User: How can a small helical protein cover a site where greasy and aromatic side chains lie right beside charged ones? The target is a bacterial ChrR-like cupin domain-containing protein, possibly just one domain of it, and the binder has 86 residues.

Target: MTTNTPDQNALRNFRFDTKTVDWKDFITAGCYYKLLDVNVGARTADMIVKFDPGARCMYHRHVAPATSLVLEGELHIVDQTDTGEKLRTIKPAGTYTAGAEDDMHVEGGGENGVIVYFSMRGDSDRIYDLLDAKLNLKRAITIHDFAKDLQHWAR

Starting binder: GDDDLGDNPADQLRFARRLLRRLRRYMRNVRADFRVLVNYFNQHSDDDDPDARERMRAYLRNFRDNMRDFRRIERRVERIIRELEQ

The two are predicted to dock like this:
């Protein structure tokens, strides 16, 4: 007897596949995110970011001001100097930082990692810039990149 | 600067409450998607495709693990809100 196999479209249309139900890789090793909301018209994106202990994001520049709330662990902000990486700020759980345009920097997890909520609110489609080690623009990330990520799931 | 770090309790509370709403909506949507998948497999339980069953088991494990993480995060957000309300 021939039965209807599960439709591959039904499985692909499932809101989250196994990779998306897990934390998604966020730029560099040990950095992960989950999108909670994206509004293209308002140019806003809300996400939870996780850094493993000692993990650091790629060098970047916030074009859209980012407001944050540290939920677990400590968020470490570092600056690059002529003598190497220098710790600028430690933000423990409960720390709220109102949005502002940031200088180029690196963020990461403290000794026990970190989970942090970011809300980015842009004036244009460009949300942040990824930079290479020489601070040259590697890739501009737009609100449409976030929207494409969410549209990966059919409703 | 440094003066912006966590020094406006009203704004913090609004931000934390927005996170809680968005997190709960996210979790509801994940549960709804999971329910659709489970119903589909229940309706096709006689399917002889072992690959489909293994895919379902993988979804169940990942769903369970991710929901555990999100419930933990939800509890931390609720704690932050309670502390800000004091």
């Amino acid at each position: 007897m021939t039965t209807n196999t599960p439709d591959q479209n039904a499985l692909r249309n499932f809101r989250f596949d196994t990779k998306t139900v897990d934390w998604k890789d966020f730029i560099t090793a040990g950095c992960y995110y989950k999108l909670l909301d994206v509004n293209v018209g308002a140019r806003t994106a809300d996400m939870i970011v996780k850094f493993d202990p000692g993990a650091r994001c790629m060098y970047h520049r916030h074009v859209a001001p980012a407001t944050s709330l540290v939920l677990e662990g400590e968020l470490h902000i570092v600056d690059q100097t002529d003598t190497g990486e220098k710790l600028r700020t430690i933000k423990p759980a409960g720390t709220y930082t109102a949005g502002a345009e940031d200088d180029m920097h690196v963020e990461g997890g403290g000794e026990n990692g970190v989970i942090v909520y970011f809300s980015m609110r842009g004036d244009s489609d460009r949300i942040y810039d990824l930079l290479d080690a020489k601070l040259n623009l590697k890739r501009a990330i737009t609100i449409h990149d976030f929207a494409k990520d969410l549209q990966h799931w059919a409703r | 600067g440094d003066d912006d770090l966590g020094d406006n309790p009203a704004d913090q509370l609004r931000f934390a409450r927005r996170l809680l709403r968005r997190l709960r909506r996210y979790m509801r949507n994940v549960r709804a998607d999971f329910r659709v998948l489970v119903n589909y497999f229940n309706q096709h339980s006689d399917d002889d495709d072992p690959d489909a069953r293994e895919r379902m088991r993988a979804y169940l494990r990942n769903f369970r693990d991710n929901m555990r993480d999100f419930r933990r995060i939800e509890r931390r957000v609720e704690r932050i809100i309670r502390e800000l309300e004091q």

Model: It has to bury nonpolar surface while leaving charges with water or a partner. The target's strands carry L36, L69, L71, Y96 and Y117 alongside acidic D37, D46 and E72, and a loop adds F14 and F16. The binder faces them with two helices. None of these binders has been made or assayed; all structures and outcomes are computed.

User: What does the swap R55K do to the starting binder?

Model: R55, in helix 2, only grazes target L11. Predicted affinity holds level, so the start remains the running best. Lysine keeps the charge and finds no lasting contact, which suggests little is at stake.

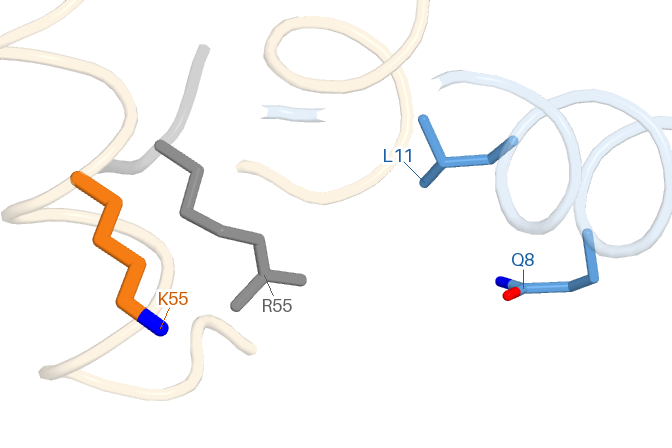
R55K near target Q8 and L11, with the old side chain gray, the new one orange and target residues blue. Each close-up shows one of several predicted models, with close polar atoms joined by dashes; the text counts only contacts that most of the models share.

User: And G6A, F15M and V77A together?

Model: Loop residue G6 brushes target Y96, and V77 in helix 2 brushes target L71. F15, in helix 1, lies against target T67, S68, L69, Y96, Y117 and S119. The trio comes out behind in the prediction and is dropped. A6 still brushes its neighbor, M15 keeps all but target S119, and A77 loses contact. Giving up the broad aromatic ring may be the cost, but this round cannot separate the swaps.

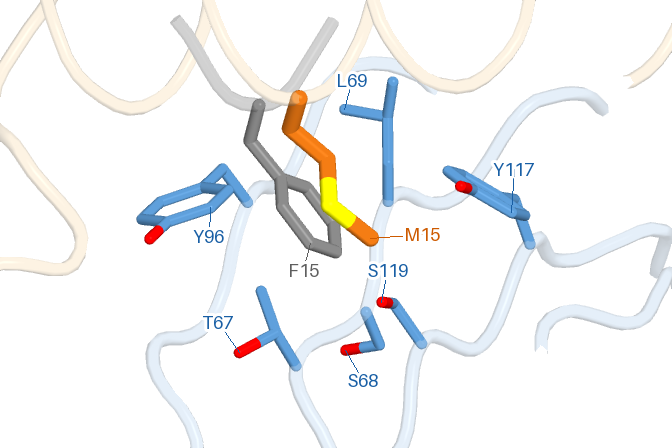
F15M among target T67, S68, L69, Y96, Y117 and S119.

User: What about I80V?

Model: I80, in helix 2, lightly meets target V70 and L71. Predicted affinity falls sharply, so isoleucine stays. Valine only skims target L69, and binder I73 leaves target I115, although binder D3 gains a salt bridge to target R121 and binder V30 meets target V21. These contacts do not readily explain so large a penalty for one carbon.

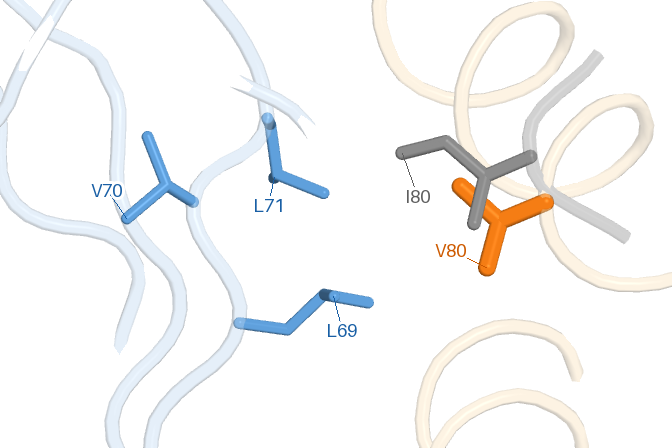
I80V beside target L69, V70 and L71.

User: How does R72N fare?

Model: R72, in helix 2, forms a salt bridge with target E72. The calculation strongly disfavors the swap, and it is discarded. Short, neutral asparagine holds no target contact, and binder I73 comes off target I115. The missing charge pair is a likely cause.

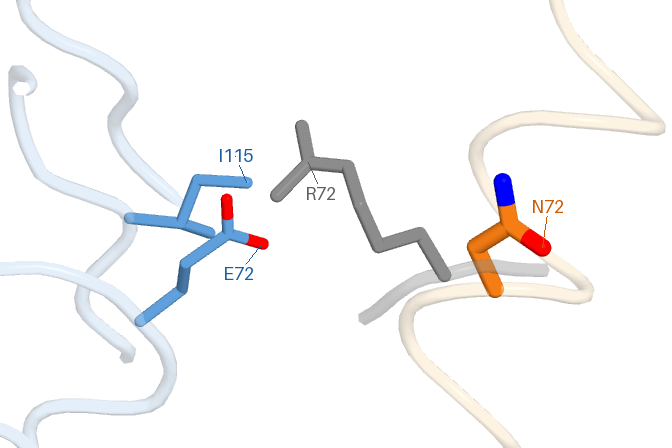
R72N with target E72 and I115.

User: What happens with V77W?

Model: V77 sits at the edge of target L71. By the model, the variant is far less likely to bind, so valine remains. No reliable placement of the binder emerges, leaving no new contacts to read. Tryptophan may simply be too bulky here.

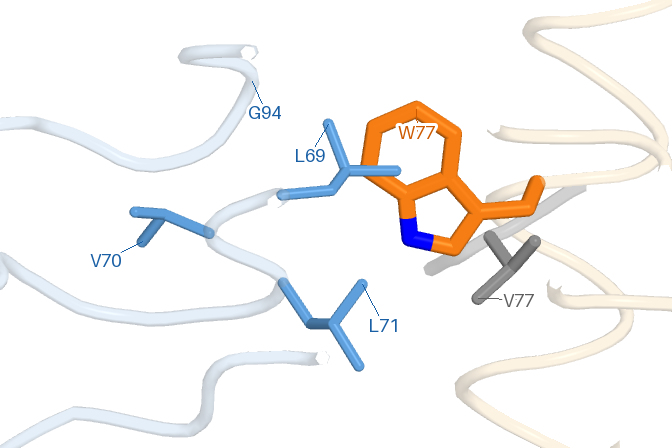
V77W near target L69, V70, L71 and G94.

User: And L19A?

Model: L19, in helix 1, rests on target L71 and Y117. This swap comes out ahead in the prediction and becomes the running best. Alanine keeps only the Y117 contact. Elsewhere, binder Y26 hydrogen-bonds to the backbone of target T20, while binder V30 and I80 settle against target V21 and G94, respectively. A smaller side chain plausibly lets the helices seat more closely.

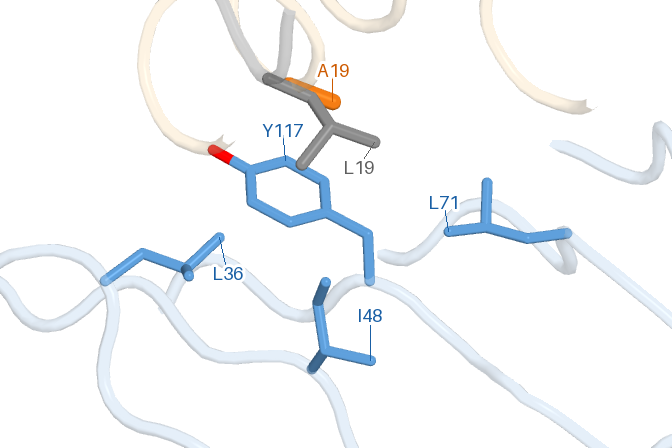
L19A facing target L36, I48, L71 and Y117.

User: What does R76L do on that background?

Model: R76, in helix 2, lies along target E72 and forms a salt bridge with it. Predicted affinity rises, so R76L joins L19A in the running best. Leucine touches both target L71 and E72, and binder L23 reaches target L36. Some contacts lapse: binder F15 with target S68, binder R22 with target L36, and the new Y26 hydrogen bond. Covering nonpolar surface seems worth more than this salt bridge, perhaps because binder R72 already offers the acid a partner.

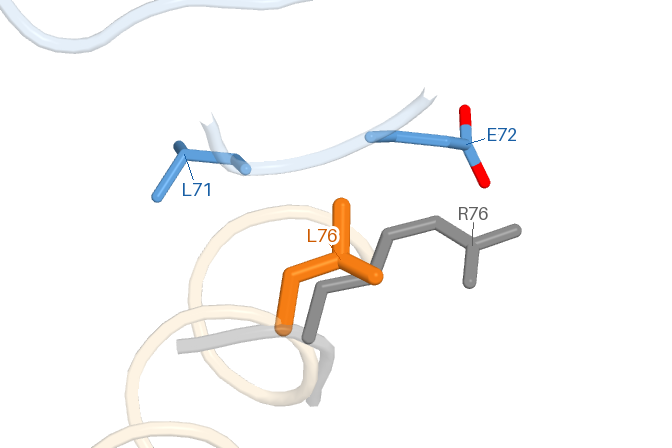
R76L beside target L71 and E72.

User: What about F15M alone?

Model: F15 now spans target T67, L69, Y96, Y117 and S119. The variant comes out far behind in the prediction and is set aside. Methionine makes no stable contact, the binder shifts, and its V30 and I80 leave target V21 and L69. A flat, rigid ring probably anchors this patch better than a flexible chain, consistent with the earlier round containing this swap.

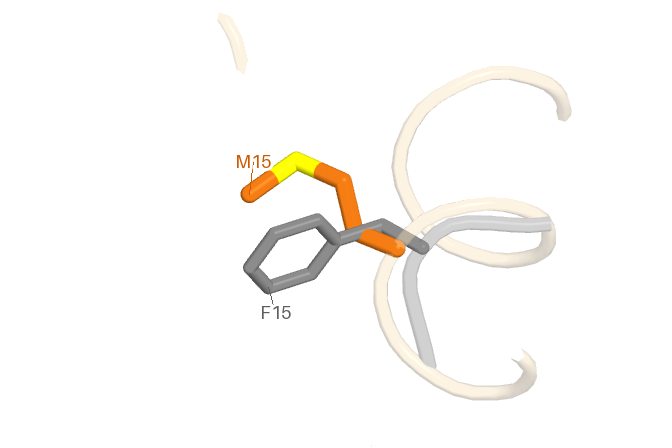
F15M, with the old binder laid onto the new pose.

User: How about D33P, Y59Q and N66L together?

Model: D33, in helix 1, skirts target F14, F16, W153, A154 and R155. In helix 2, Y59 leans on target T18, while N66 touches target V21 and hydrogen-bonds to target D22 and K34. The combination is heavily disfavored by the calculation and is not kept. The model cannot place this binder with confidence. Proline could distort the helix, glutamine removes a ring, and leucine cannot make those hydrogen bonds, but no single swap can be blamed.

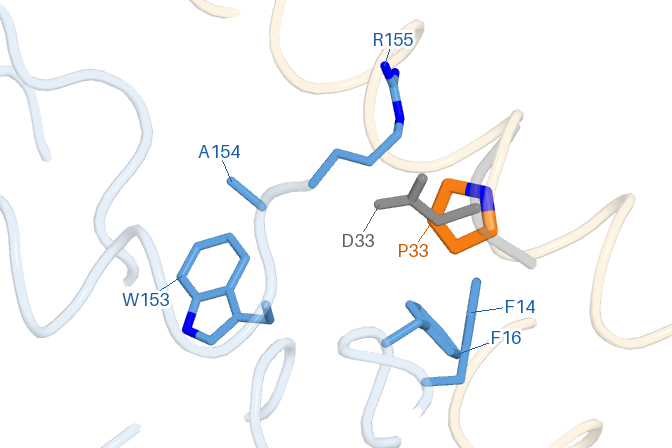
D33P laid onto the earlier design's pose, near target F14, F16, W153, A154 and R155.

User: What comes of R22L?

Model: Binder R22, in helix 1, rests on target D37 and forms salt bridges with it and target D46. The prediction is about even, and the running best stands. Leucine lies against target L36, D37 and D46. Binder R18 pairs with target D46, and binder F15 and Y26 recover their contacts with target S68 and T20. These gains may offset the lost bridges.

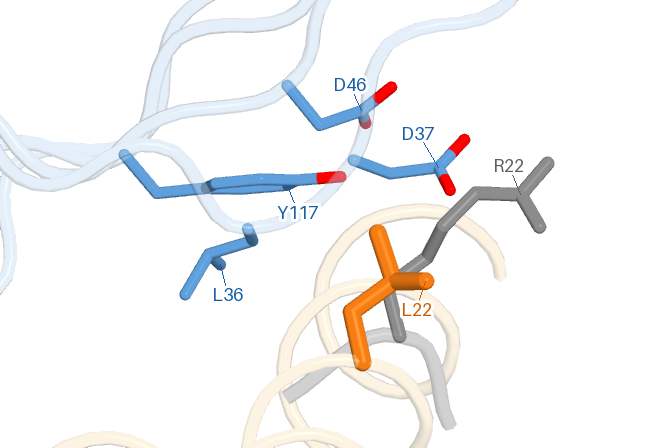
R22L among target L36, D37, D46 and Y117.

User: And D69Y?

Model: Binder D69, in helix 2, has glancing contact with target W23 and K34. Predicted affinity falls, so aspartate stays. Tyrosine reaches target I115, but the binder moves. Its Y26 gains target K34, while its V30, L37 and N62 lose target V21, F16 and D22, respectively. Making room for the ring apparently pulls the binder off that target loop.

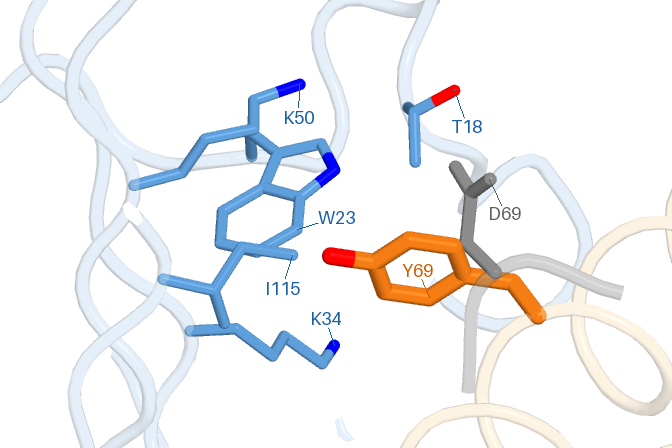
D69Y with target T18, W23, K34, K50 and I115.

User: What does V30F do?

Model: V30, in helix 1, sits against target V21. The calculation has no clear preference, and valine is retained. Phenylalanine keeps that contact and adds target F16, while binder Y40 and D69 pick up target D7 and K34. More contact need not raise predicted affinity.

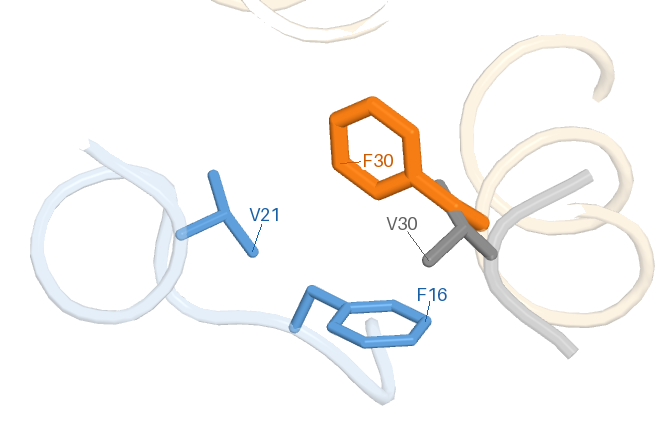
V30F beside target F16 and V21.

User: How does R25D fare?

Model: R25, in helix 1, makes a salt bridge with target D37. The variant is about as likely to bind, by the model, and is not carried forward. Aspartate has no steady partner, though binder F15, V30 and D33 gain target S68, F16 and R15, respectively. Since even charge reversal is tolerated, this bridge probably contributes little.

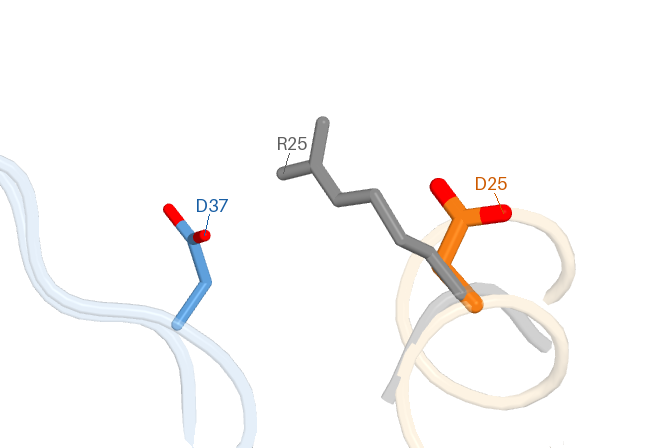
R25D near target D37.

User: And D11E?

Model: Binder D11, in helix 1, just reaches target Y96. Predicted affinity is essentially unchanged, as is the running best. Glutamate makes the same faint contact, so a longer acid seems to offer nothing new.

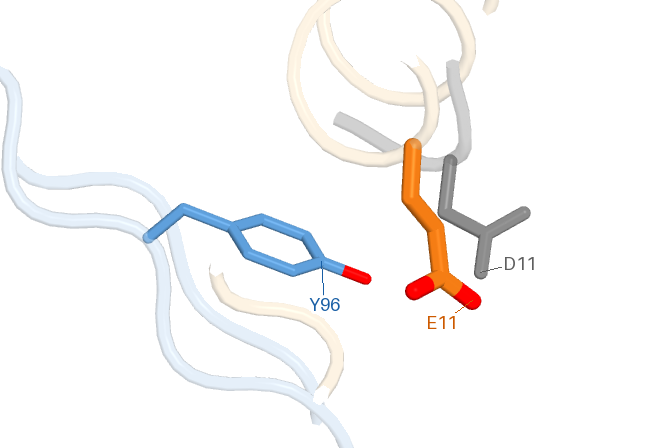
D11E near target Y96.

User: What about Y26F?

Model: Y26, in helix 1, presses on target L36. The two versions come out level in the prediction, and tyrosine stays. Phenylalanine keeps the contact, suggesting that the hydroxyl is dispensable.

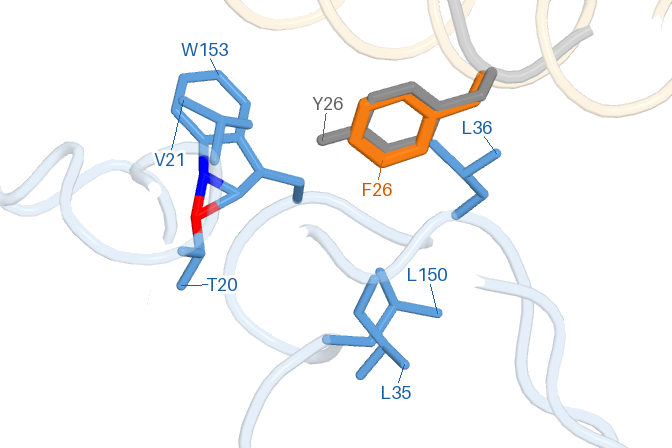
Y26F among target T20, V21, L35, L36, L150 and W153.

User: What happens with R72W?

Model: Binder R72 still pairs with target E72. By the model, this variant is less likely to bind, and it is dropped. Tryptophan finds no lasting partner. Binder V30 moves from target V21 to F16, which binder F63 also reaches, while binder L37 and N62 lose target F16 and D22. Both a small polar and a large aromatic replacement are now disfavored, pointing to arginine's charge and reach.

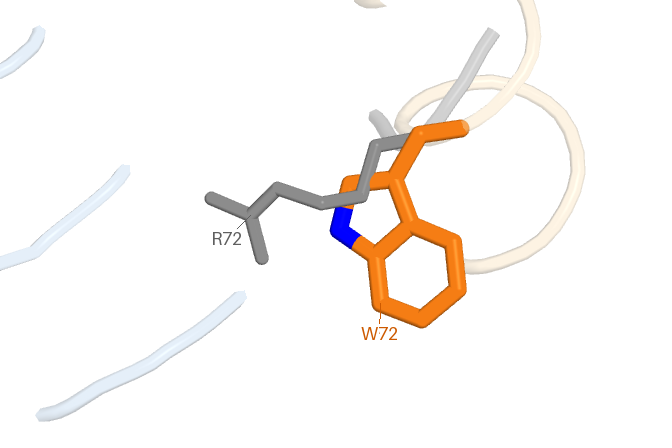
R72W, with the old binder laid onto the new pose.

User: And D11A?

Model: Binder D11 remains at the fringe of target Y96. Computed affinity hardly moves, so the running best stands. Alanine settles onto that ring, binder D33 gains target A154, and binder L37 loses target F16. With glutamate and alanine both tolerated, this position appears not to depend on charge.

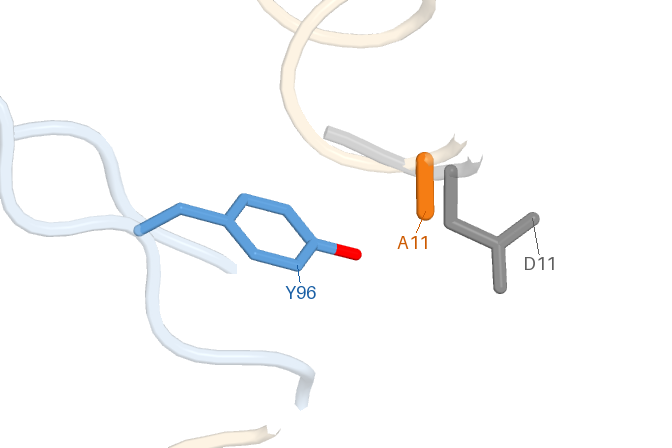
D11A beside target Y96.

User: How about L37Q, R55Q and M56F together?

Model: Binder L37, in helix 1, lies on target F14 and F16, while R55 and M56 in helix 2 have no stable target contact. The calculation favors the combination, which becomes the running best. Q37 keeps target F14 and hydrogen-bonds to the backbone of target F16, and both Q55 and F56 close against that F16. Binder N29 gains target W153, though binder R25 now sits near the like charge of target R155. Enclosing the loop's aromatic ring while pairing with its backbone plausibly helps, but the credit belongs to the set.

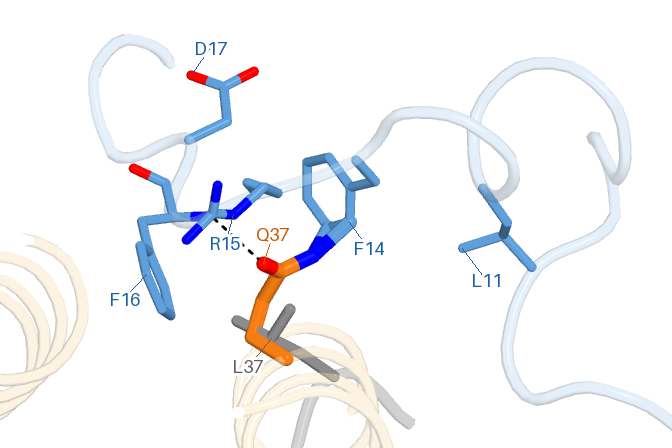
L37Q with target L11, F14, R15, F16 and D17.

User: Which design is best overall?

Model: The one carrying L19A, L37Q, R55Q, M56F and R76L. It comes out far ahead of the start in the prediction, and its interface is modelled with confidence.

Final binder: GDDDLGDNPADQLRFARRALRRLRRYMRNVRADFRVQVNYFNQHSDDDDPDAREQFRAYLRNFRDNMRDFRRIERLVERIIRELEQ

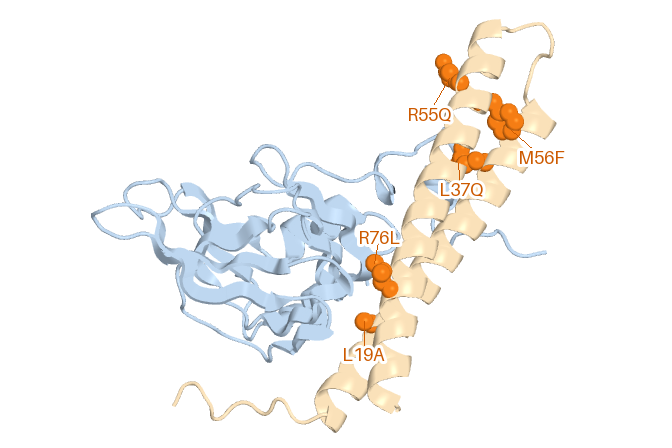
The whole final complex, with the target pale blue, the binder pale orange and side chains that differ from the start as orange spheres.

User: So what does this target want from a binder?

Model: Over the target's strands, the predictions favor phenylalanine at binder position 15, set against target L69, Y96 and Y117, with a small residue at 19. On helix 2 they favor arginine at 72 to pair with target E72, then leucine at 76, valine at 77 and isoleucine at 80 around target L71. At the target's F14 and F16 loop, they favor binder Q37, Q55 and F56 as a group. Binder N62 and N66 supply hydrogen bonds to target D22, though neither is varied alone.

Binder positions 11, 22, 25, 26 and 30 tolerate the swaps tried, so a modelled salt bridge is not necessarily an important one. The predictions argue against methionine at 15, losing arginine at 72, shortening I80, placing bulky rings at 69 or 77, and combining D33P with Y59Q and N66L.